Designing an antibody Fv against a bacterial cysteine-rich CPCC domain-containing protein

Target sequence: MRKLFRKNNTKLRCPCCNYKTLKEFGNYDICPVCFWEDDGVVDLDIISGPNHISLRQAQRNFMMFGGCDEHALSFVRKPKANEY

Starting heavy chain (HC) and light chain (LC), each numbered sequentially: VH: EVQLVESGPALVKPTQTLTLTCSFSGFSLDDPGVSLSWIRQPPGKALEWLALIGTMIGDDYITYSSSLKTRLTISKDTSKSQVVLTMTNMDPVDTATYYCARKGRNEYFYYFGLDLWGRGTLVTVSS VL: QPVLTQPPSASGTPGQRVTISCSGSSSNIGRYSVSWYQQVPGTAPKLLIYGNDERPSGVPDRFSGSKSATSASLAISGLQSEDEADYYCAAVDLSDEITLVFGGGTKLTVL

Modelled complex:
Amino acid sequence: MRKLFRKNNTKLRCPCCNYKTLKEFGNYDICPVCFWEDDGVVDLDIISGPNHISLRQAQRNFMMFGGCDEHALSFVRKPKANEY
Amino acid sequence: EVQLVESGPALVKPTQTLTLTCSFSGFSLDDPGVSLSWIRQPPGKALEWLALIGTMIGDDYITYSSSLKTRLTISKDTSKSQVVLTMTNMDPVDTATYYCARKGRNEYFYYFGLDLWGRGTLVTVSS
Amino acid sequence: QPVLTQPPSASGTPGQRVTISCSGSSSNIGRYSVSWYQQVPGTAPKLLIYGNDERPSGVPDRFSGSKSATSASLAISGLQSEDEADYYCAAVDLSDEITLVFGGGTKLTVL
């Protein structure tokens, strides 16, 4: 990294899948890798309004079958190299 | 090189607690999508998945076999690159080869697949 | 009893195509992808197929997988003597909590 970067970061890690897919945190952006809608909830056990499940359950779902819930499986994609 | 090595007692008496250790090298449990599972296989019988541990933001992710969950505890020690399985109240029917296996990243992250296995360790439960 | 049902045995001669079935339910194969494992006697299992039909690097393309409804199939074309092994299917299962389940295994004999 030889150039000065702008303070505005390009991607942040999704709290569900841990891939660098979010432009900013808490702005209701949908992670393309796991389909979690980022409502700014970080407490693992609070039921997320837009997702209707807790972050803990979504993390479990992602680890086991690759999406925040089963509905997500119709929409998710593999992470890109720069999302790792 | 990437390796998994199981260790533990070869012989356990009925009612005793079994403690198995999986020592791993060449990868990190903190990598996205990586997890370790324990699987057992009684002699001449089918594979049976026991437990999984992975690292997630906020907490470790752990899940157990439904039929055995009251007897199992899985944990990790990242400073030693080890995962430990404890199984209580051993019985002769628990005689099996116990395997540690990895779910790797990238190639398998959408789909559950155990891409790396240890050679297994035989545990005999007998009085 | 295993949650996923496989035939206990299968056989073929060199060069033939052999299939091994794996029957599950709506709580596993009907919802989630299938993986297949090869176990040569005296060795640990090896991942053969994941994601129903994907091959990891190093697995020959004569191994293929498929899934329809709640059942899956492993096909081995151009059968070779080295394919003599036990074959297991596996899938995520959500009948209670989310877990992994294996099939009962199929012993493939190459005649």

All structures and binding outcomes here are computed predictions, and none has been measured in an experiment.

Variant 1. HC Met56, in CDR-H2, rests against Gln59 and Met63 on a target helix. What happens when the mutation M56L replaces it with a shorter, branched side chain? Prediction: The variant ranks higher than the starting design and becomes the running best. Leu56 keeps both partners and adds target Arg60, while neighboring HC Ile57 gains side-chain contact with Gln59. A few contacts elsewhere disappear, including that of HC Arg105 with target Tyr84. Leucine probably fits this helix face more snugly than flexible methionine does.

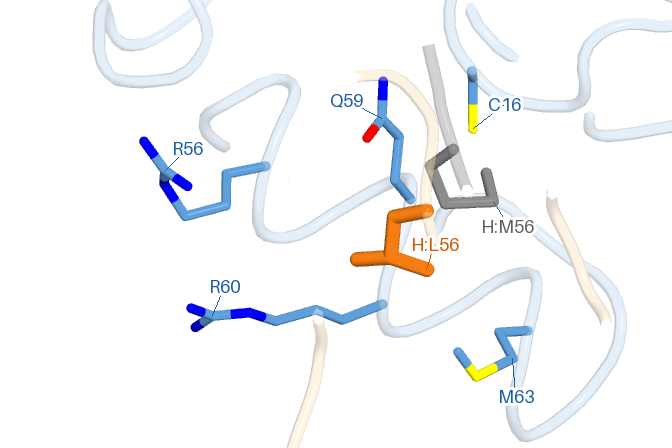
HC M56L near target Gln59, Arg60 and Met63, with the old side chain in gray, the new one in orange and target residues in blue. Throughout, dashed lines are the polar contacts of just the one model drawn; a bond that most other predictions lack is treated as absent in the text.

Variant 2. HC Leu52, also in CDR-H2, touches target Met64 in the running best. How does the larger aromatic side chain of L52Y fare? Prediction: The mutation is predicted to be harmful and is set aside. Tyr52 still meets Met64, and HC Tyr110 gains contact with target Arg77, but HC Ile57 loses its packing against Gln59. The ring may be too bulky here, nudging the loop without finding a new partner of its own.

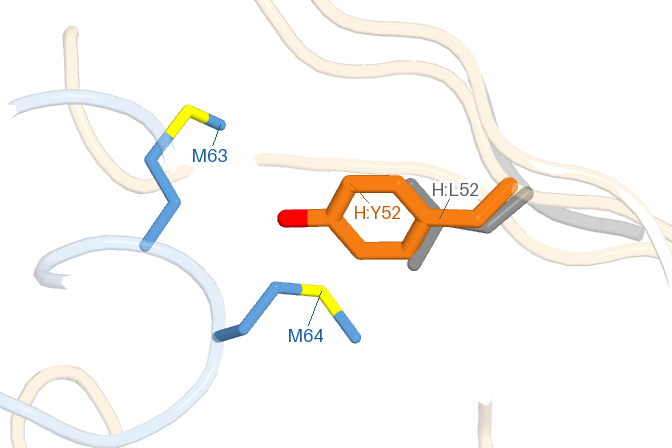
HC L52Y beside target Met63 and Met64.

Variant 3. HC Leu56 lies against target Gln59, Arg60 and Met63. What does a phenyl ring do in its place, in L56F? Prediction: The modelled interface deteriorates, so leucine stays. Phe56 reaches Cys16 and Cys17 in a target loop but gives up Arg60, and HC Ile57 loses both its packing and its backbone hydrogen bond with Gln59. The ring seems to gain its new contacts at the cost of the loop's seating on the helix.

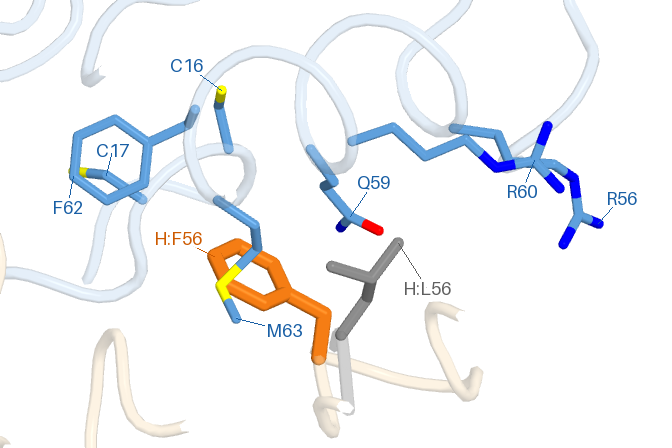
HC L56F with target Cys16, Cys17, Gln59, Arg60 and Met63.

Variant 4. HC Ser35, in CDR-H1, only grazes target Met63. What follows from making it larger and hydrophobic with S35L? Prediction: The ranking is essentially unchanged, and Ser35 is retained. Leu35 does settle against Met63, and HC Tyr110 picks up target Val76 and Arg77. The contacts do not explain why this extra packing brings no gain.

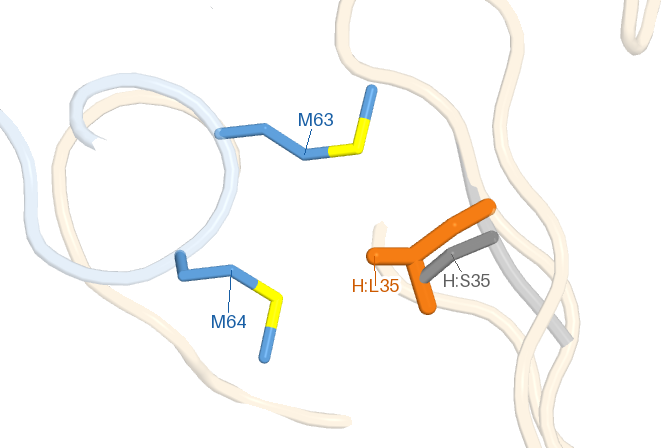
HC S35L next to target Met63 and Met64.

Variant 5. HC Arg105, in CDR-H3, sits close to another positive charge, Arg13 in a target loop. What is the effect of neutralizing it with R105Q? Prediction: The mutation is predicted to be harmless but no help, and it is not carried forward. Gln105 makes no consistent contact with the target. The repulsion was probably weak, as it often is between flexible side chains that water can reach.

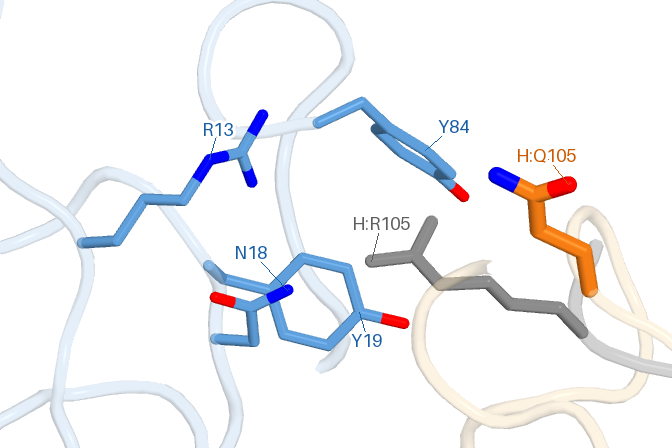
HC R105Q with target Arg13, Asn18, Tyr19 and Tyr84.

Variant 6. HC Gly33, in CDR-H1, has no side chain and just brushes target Met63. How does the complex respond to G33F? Prediction: This mutation is predicted to stabilize the complex and joins the running best. Phe33 contacts Cys17 in the target loop and Gln59, Phe62 and Met63 on the helix. HC Tyr110 also gains contact with target Arg77 and a hydrogen bond to the backbone of Lys78. The ring likely fills a largely nonpolar space between loop and helix that glycine left empty.

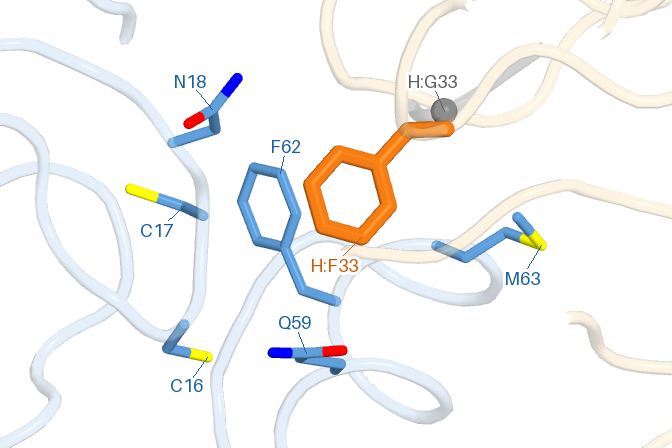
HC G33F among target Cys17, Gln59, Phe62 and Met63.

Variant 7. HC Leu56 still contacts target Gln59, Arg60 and Met63. What comes of L56H, which introduces a small polar ring? Prediction: The variant ranks far lower and is discarded. The model cannot place this Fv on the target with confidence, so there are no new contacts to interpret. Taken with the methionine and phenylalanine results, this suggests that the position prefers an aliphatic side chain to a ring, and that polarity may add to the cost.

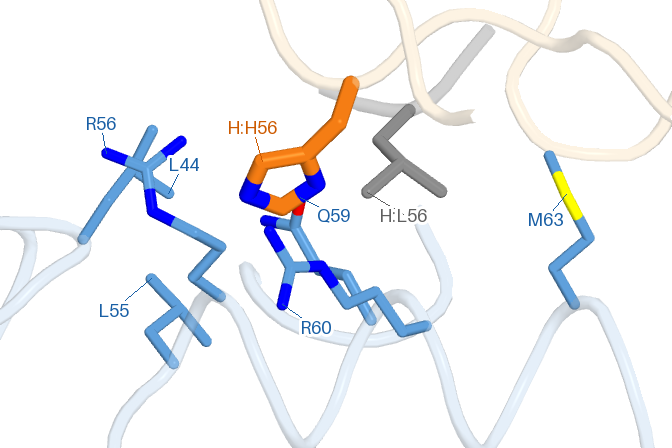
HC L56H, superimposed on the earlier design's pose, with target Arg56, Gln59, Arg60 and Met63.

Variant 8. HC Thr55 lightly touches target Met63, HC Leu56 lies against Gln59, Arg60 and Met63, and HC Tyr108 in CDR-H3 has no regular partner on the target. How do T55H, L56F and Y108G fare together? Prediction: The modelled interface deteriorates sharply, and none of them is kept. No reliable binding arrangement emerges. L56F was already unfavorable alone in variant 3 and may contribute, but the effects of the individual mutations cannot be separated here.

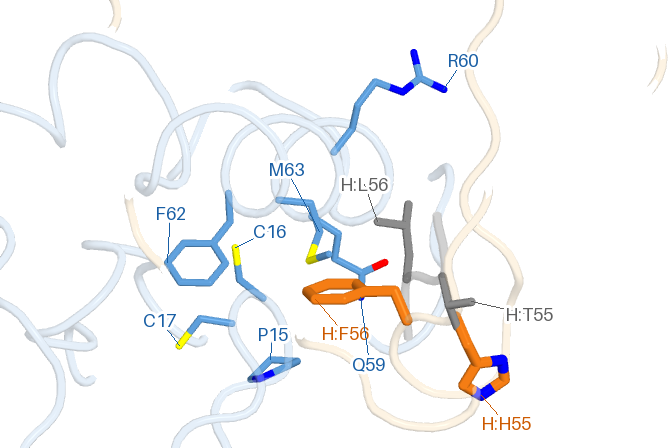
HC L56F and T55H near target Cys16, Cys17, Gln59, Arg60 and Met63.

Variant 9. LC Leu94, in CDR-L3, makes only glancing contact with Glu70, a helical residue of the target. What does swapping it for an amide, L94N, do? Prediction: The mutation is predicted to be helpful, and the running best takes it on. Asn94 forms a hydrogen bond with Glu70, although HC Tyr110 loses its bond to the backbone of target Lys78. A hydrogen-bond donor plausibly suits the neighboring carboxylate better than a hydrocarbon side chain.

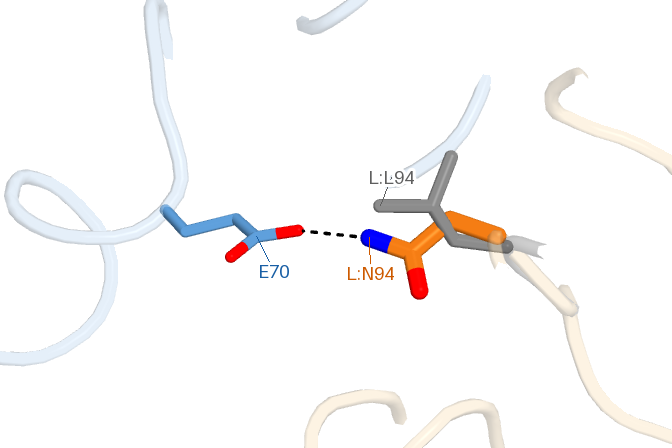
LC L94N beside target Glu70.

Variant 10. HC Gly54, in CDR-H2, skims target Met63. In CDR-L1, LC Arg31 forms a salt bridge with target Glu70, while LC Tyr32 hydrogen-bonds to Glu70 and lies against it, Phe65 and Leu73. What is the combined effect of HC G54A, LC R31K and LC Y32F? Prediction: The variant ranks higher, and all three mutations are carried forward. Ala54 now presses against Met63, as do HC Ser35 and Lys103, while HC Tyr61 loses that contact. Lys31 preserves the salt bridge and also rests against Glu70, and Phe32 keeps the ring's packing without the hydrogen bond. HC Arg105 gains a hydrogen bond to target Tyr19. Closer packing around Met63 may help, but no single mutation can be given the credit.

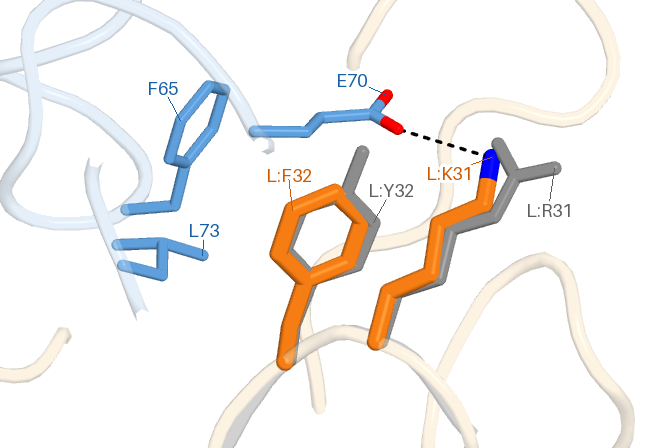
LC Y32F and R31K with target Phe65, Glu70 and Leu73.

Variant 11. HC Ile57, in CDR-H2, lies against target Asn18 and Gln59 and makes a backbone hydrogen bond with Gln59. What happens with I57N, a polar side chain of similar size? Prediction: The mutation is predicted to destabilize the complex severely, so isoleucine stays. Asn57 only brushes Pro15, Asn18 and Gln59, and the backbone bond is gone. HC Phe33 gains target Tyr19 but loses Gln59 and Met63, and HC Ser35 loses Met63 too. Although its partners are polar, isoleucine's branched hydrocarbon appears to hold CDR-H2 in place and thereby support the packing of CDR-H1.

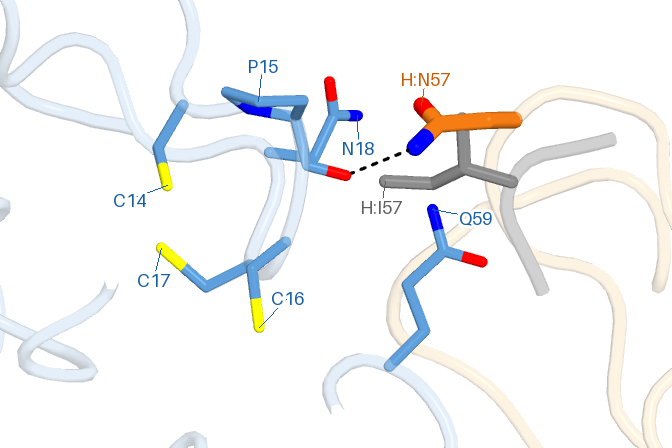
HC I57N near target Pro15, Asn18 and Gln59.

Variant 12. HC Phe109, in CDR-H3, contacts the target loop residues Tyr19 and Pro79. What changes when F109M trades the ring for a flexible chain? Prediction: The variant ranks about level with the running best, which keeps Phe109. Met109 finds no lasting partner, and HC Arg105 loses its hold on Tyr19. These loop contacts apparently contribute little to predicted binding.

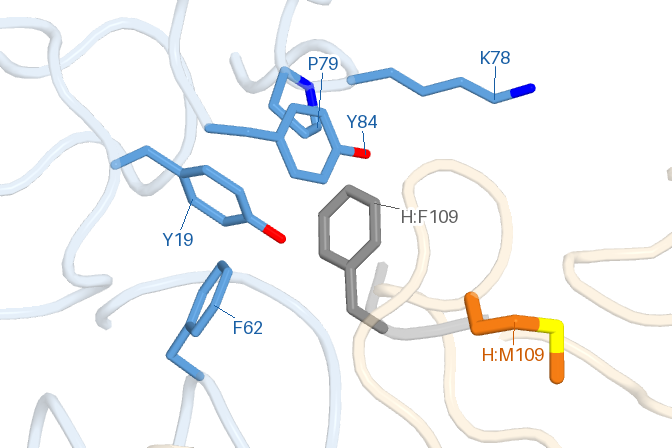
HC F109M with target Tyr19, Phe62, Lys78 and Pro79.

Variant 13. HC Gly113, in CDR-H3, has no persistent contact with the target. What does adding a methyl group through G113A do? Prediction: The modelled interface is neither better nor worse, and glycine remains. Ala113 does not engage the target either. The contact between HC Arg105 and target Tyr19 again disappears without evident cost, which suggests that it is dispensable.

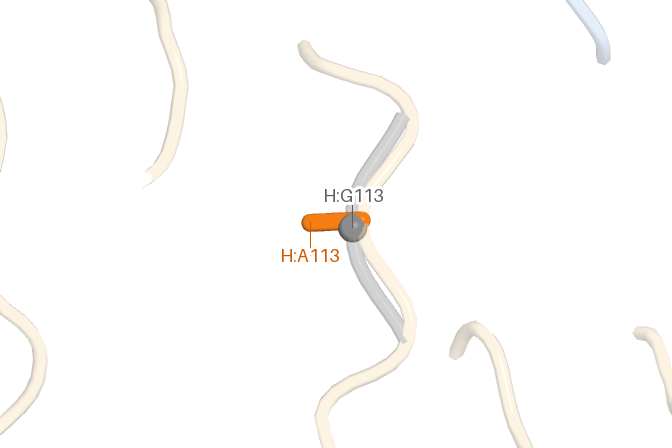
HC G113A, with no target residue near enough to be drawn.

Variant 14. LC Asn94 hydrogen-bonds to target Glu70. How does the imidazole ring of N94H compare? Prediction: The mutation is predicted to be harmless, with no advantage, so Asn94 stays. His94 makes a hydrogen bond to the same glutamate, while HC Arg105 once more parts from target Tyr19. With asparagine ahead of leucine and level with histidine, the ability to donate a hydrogen bond seems to matter more than exact shape.

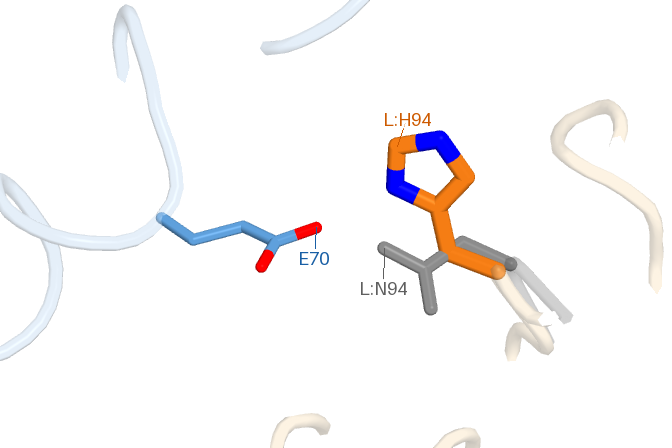
LC N94H next to target Glu70.

Variant 15. HC Phe112, in CDR-H3, sits against target Met64. What is the result of adding a hydroxyl with F112Y? Prediction: The two designs rank about the same, and the running best is unchanged. Tyr112 keeps the contact with Met64, which HC Leu52 now touches as well. The ring probably does the work in both cases, since the hydroxyl gains no hydrogen bond to the target.

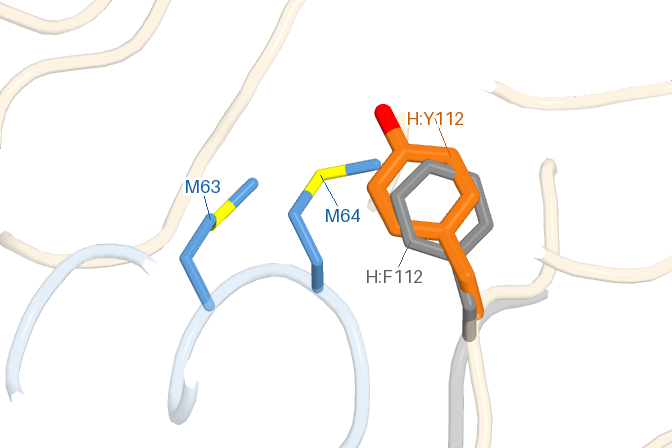
HC F112Y beside target Met63 and Met64.

The best design overall is variant 10, which carries HC G33F, G54A and M56L together with LC R31K, Y32F and L94N. It ranks far higher than the starting design, and its interface is predicted with confidence.

Final sequences: VH: EVQLVESGPALVKPTQTLTLTCSFSGFSLDDPFVSLSWIRQPPGKALEWLALIATLIGDDYITYSSSLKTRLTISKDTSKSQVVLTMTNMDPVDTATYYCARKGRNEYFYYFGLDLWGRGTLVTVSS VL: QPVLTQPPSASGTPGQRVTISCSGSSSNIGKFSVSWYQQVPGTAPKLLIYGNDERPSGVPDRFSGSKSATSASLAISGLQSEDEADYYCAAVDNSDEITLVFGGGTKLTVL

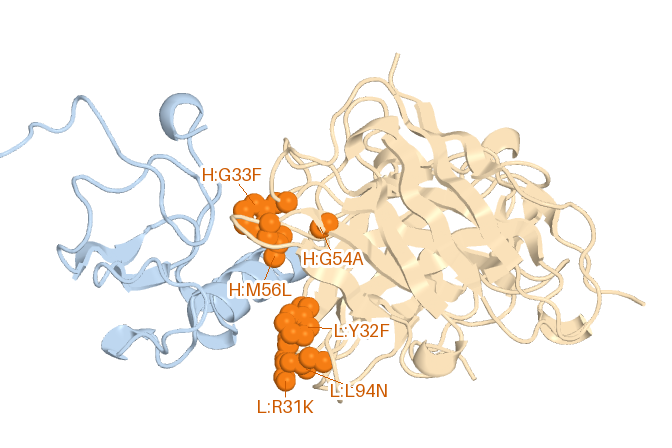
The whole final complex, with the target in pale blue, the binder in pale orange and the side chains that differ from the start as orange spheres.

The predictions favor a binder that covers the target helix around Gln59, Arg60, Met63 and Met64 with well-fitted, mostly nonpolar side chains. They favor a phenyl ring at HC 33 to span the helix and Cys17, leucine at HC 56, and isoleucine at HC 57 with its backbone hydrogen bond to Gln59 intact. In the final model, HC Leu52 and Ala54 also meet Met63, while Met64 is covered by HC Tyr61, LC Val92, LC Ile98 and a ring at HC 112, where phenylalanine and tyrosine do equally well.

Around target Glu70, the predictions favor a hydrogen-bond donor at LC 94, either asparagine or histidine. That donor is accompanied by a positive charge at LC 31 and an aromatic ring at LC 32, which also covers target Phe65 and Leu73. Other modelled contacts, not tested by mutation, include salt bridges from HC Asp59 to target Arg56 and Arg60 and from LC Glu54 to target Lys78, and the packing of HC Tyr110 along target Val76 to Lys78.

The substitutions tried at HC 35, 105, 109 and 113 make little predicted difference. The changes to avoid are in CDR-H2: tyrosine at HC 52, phenylalanine at HC 56 and, above all, the polar replacements histidine at HC 56 and asparagine at HC 57.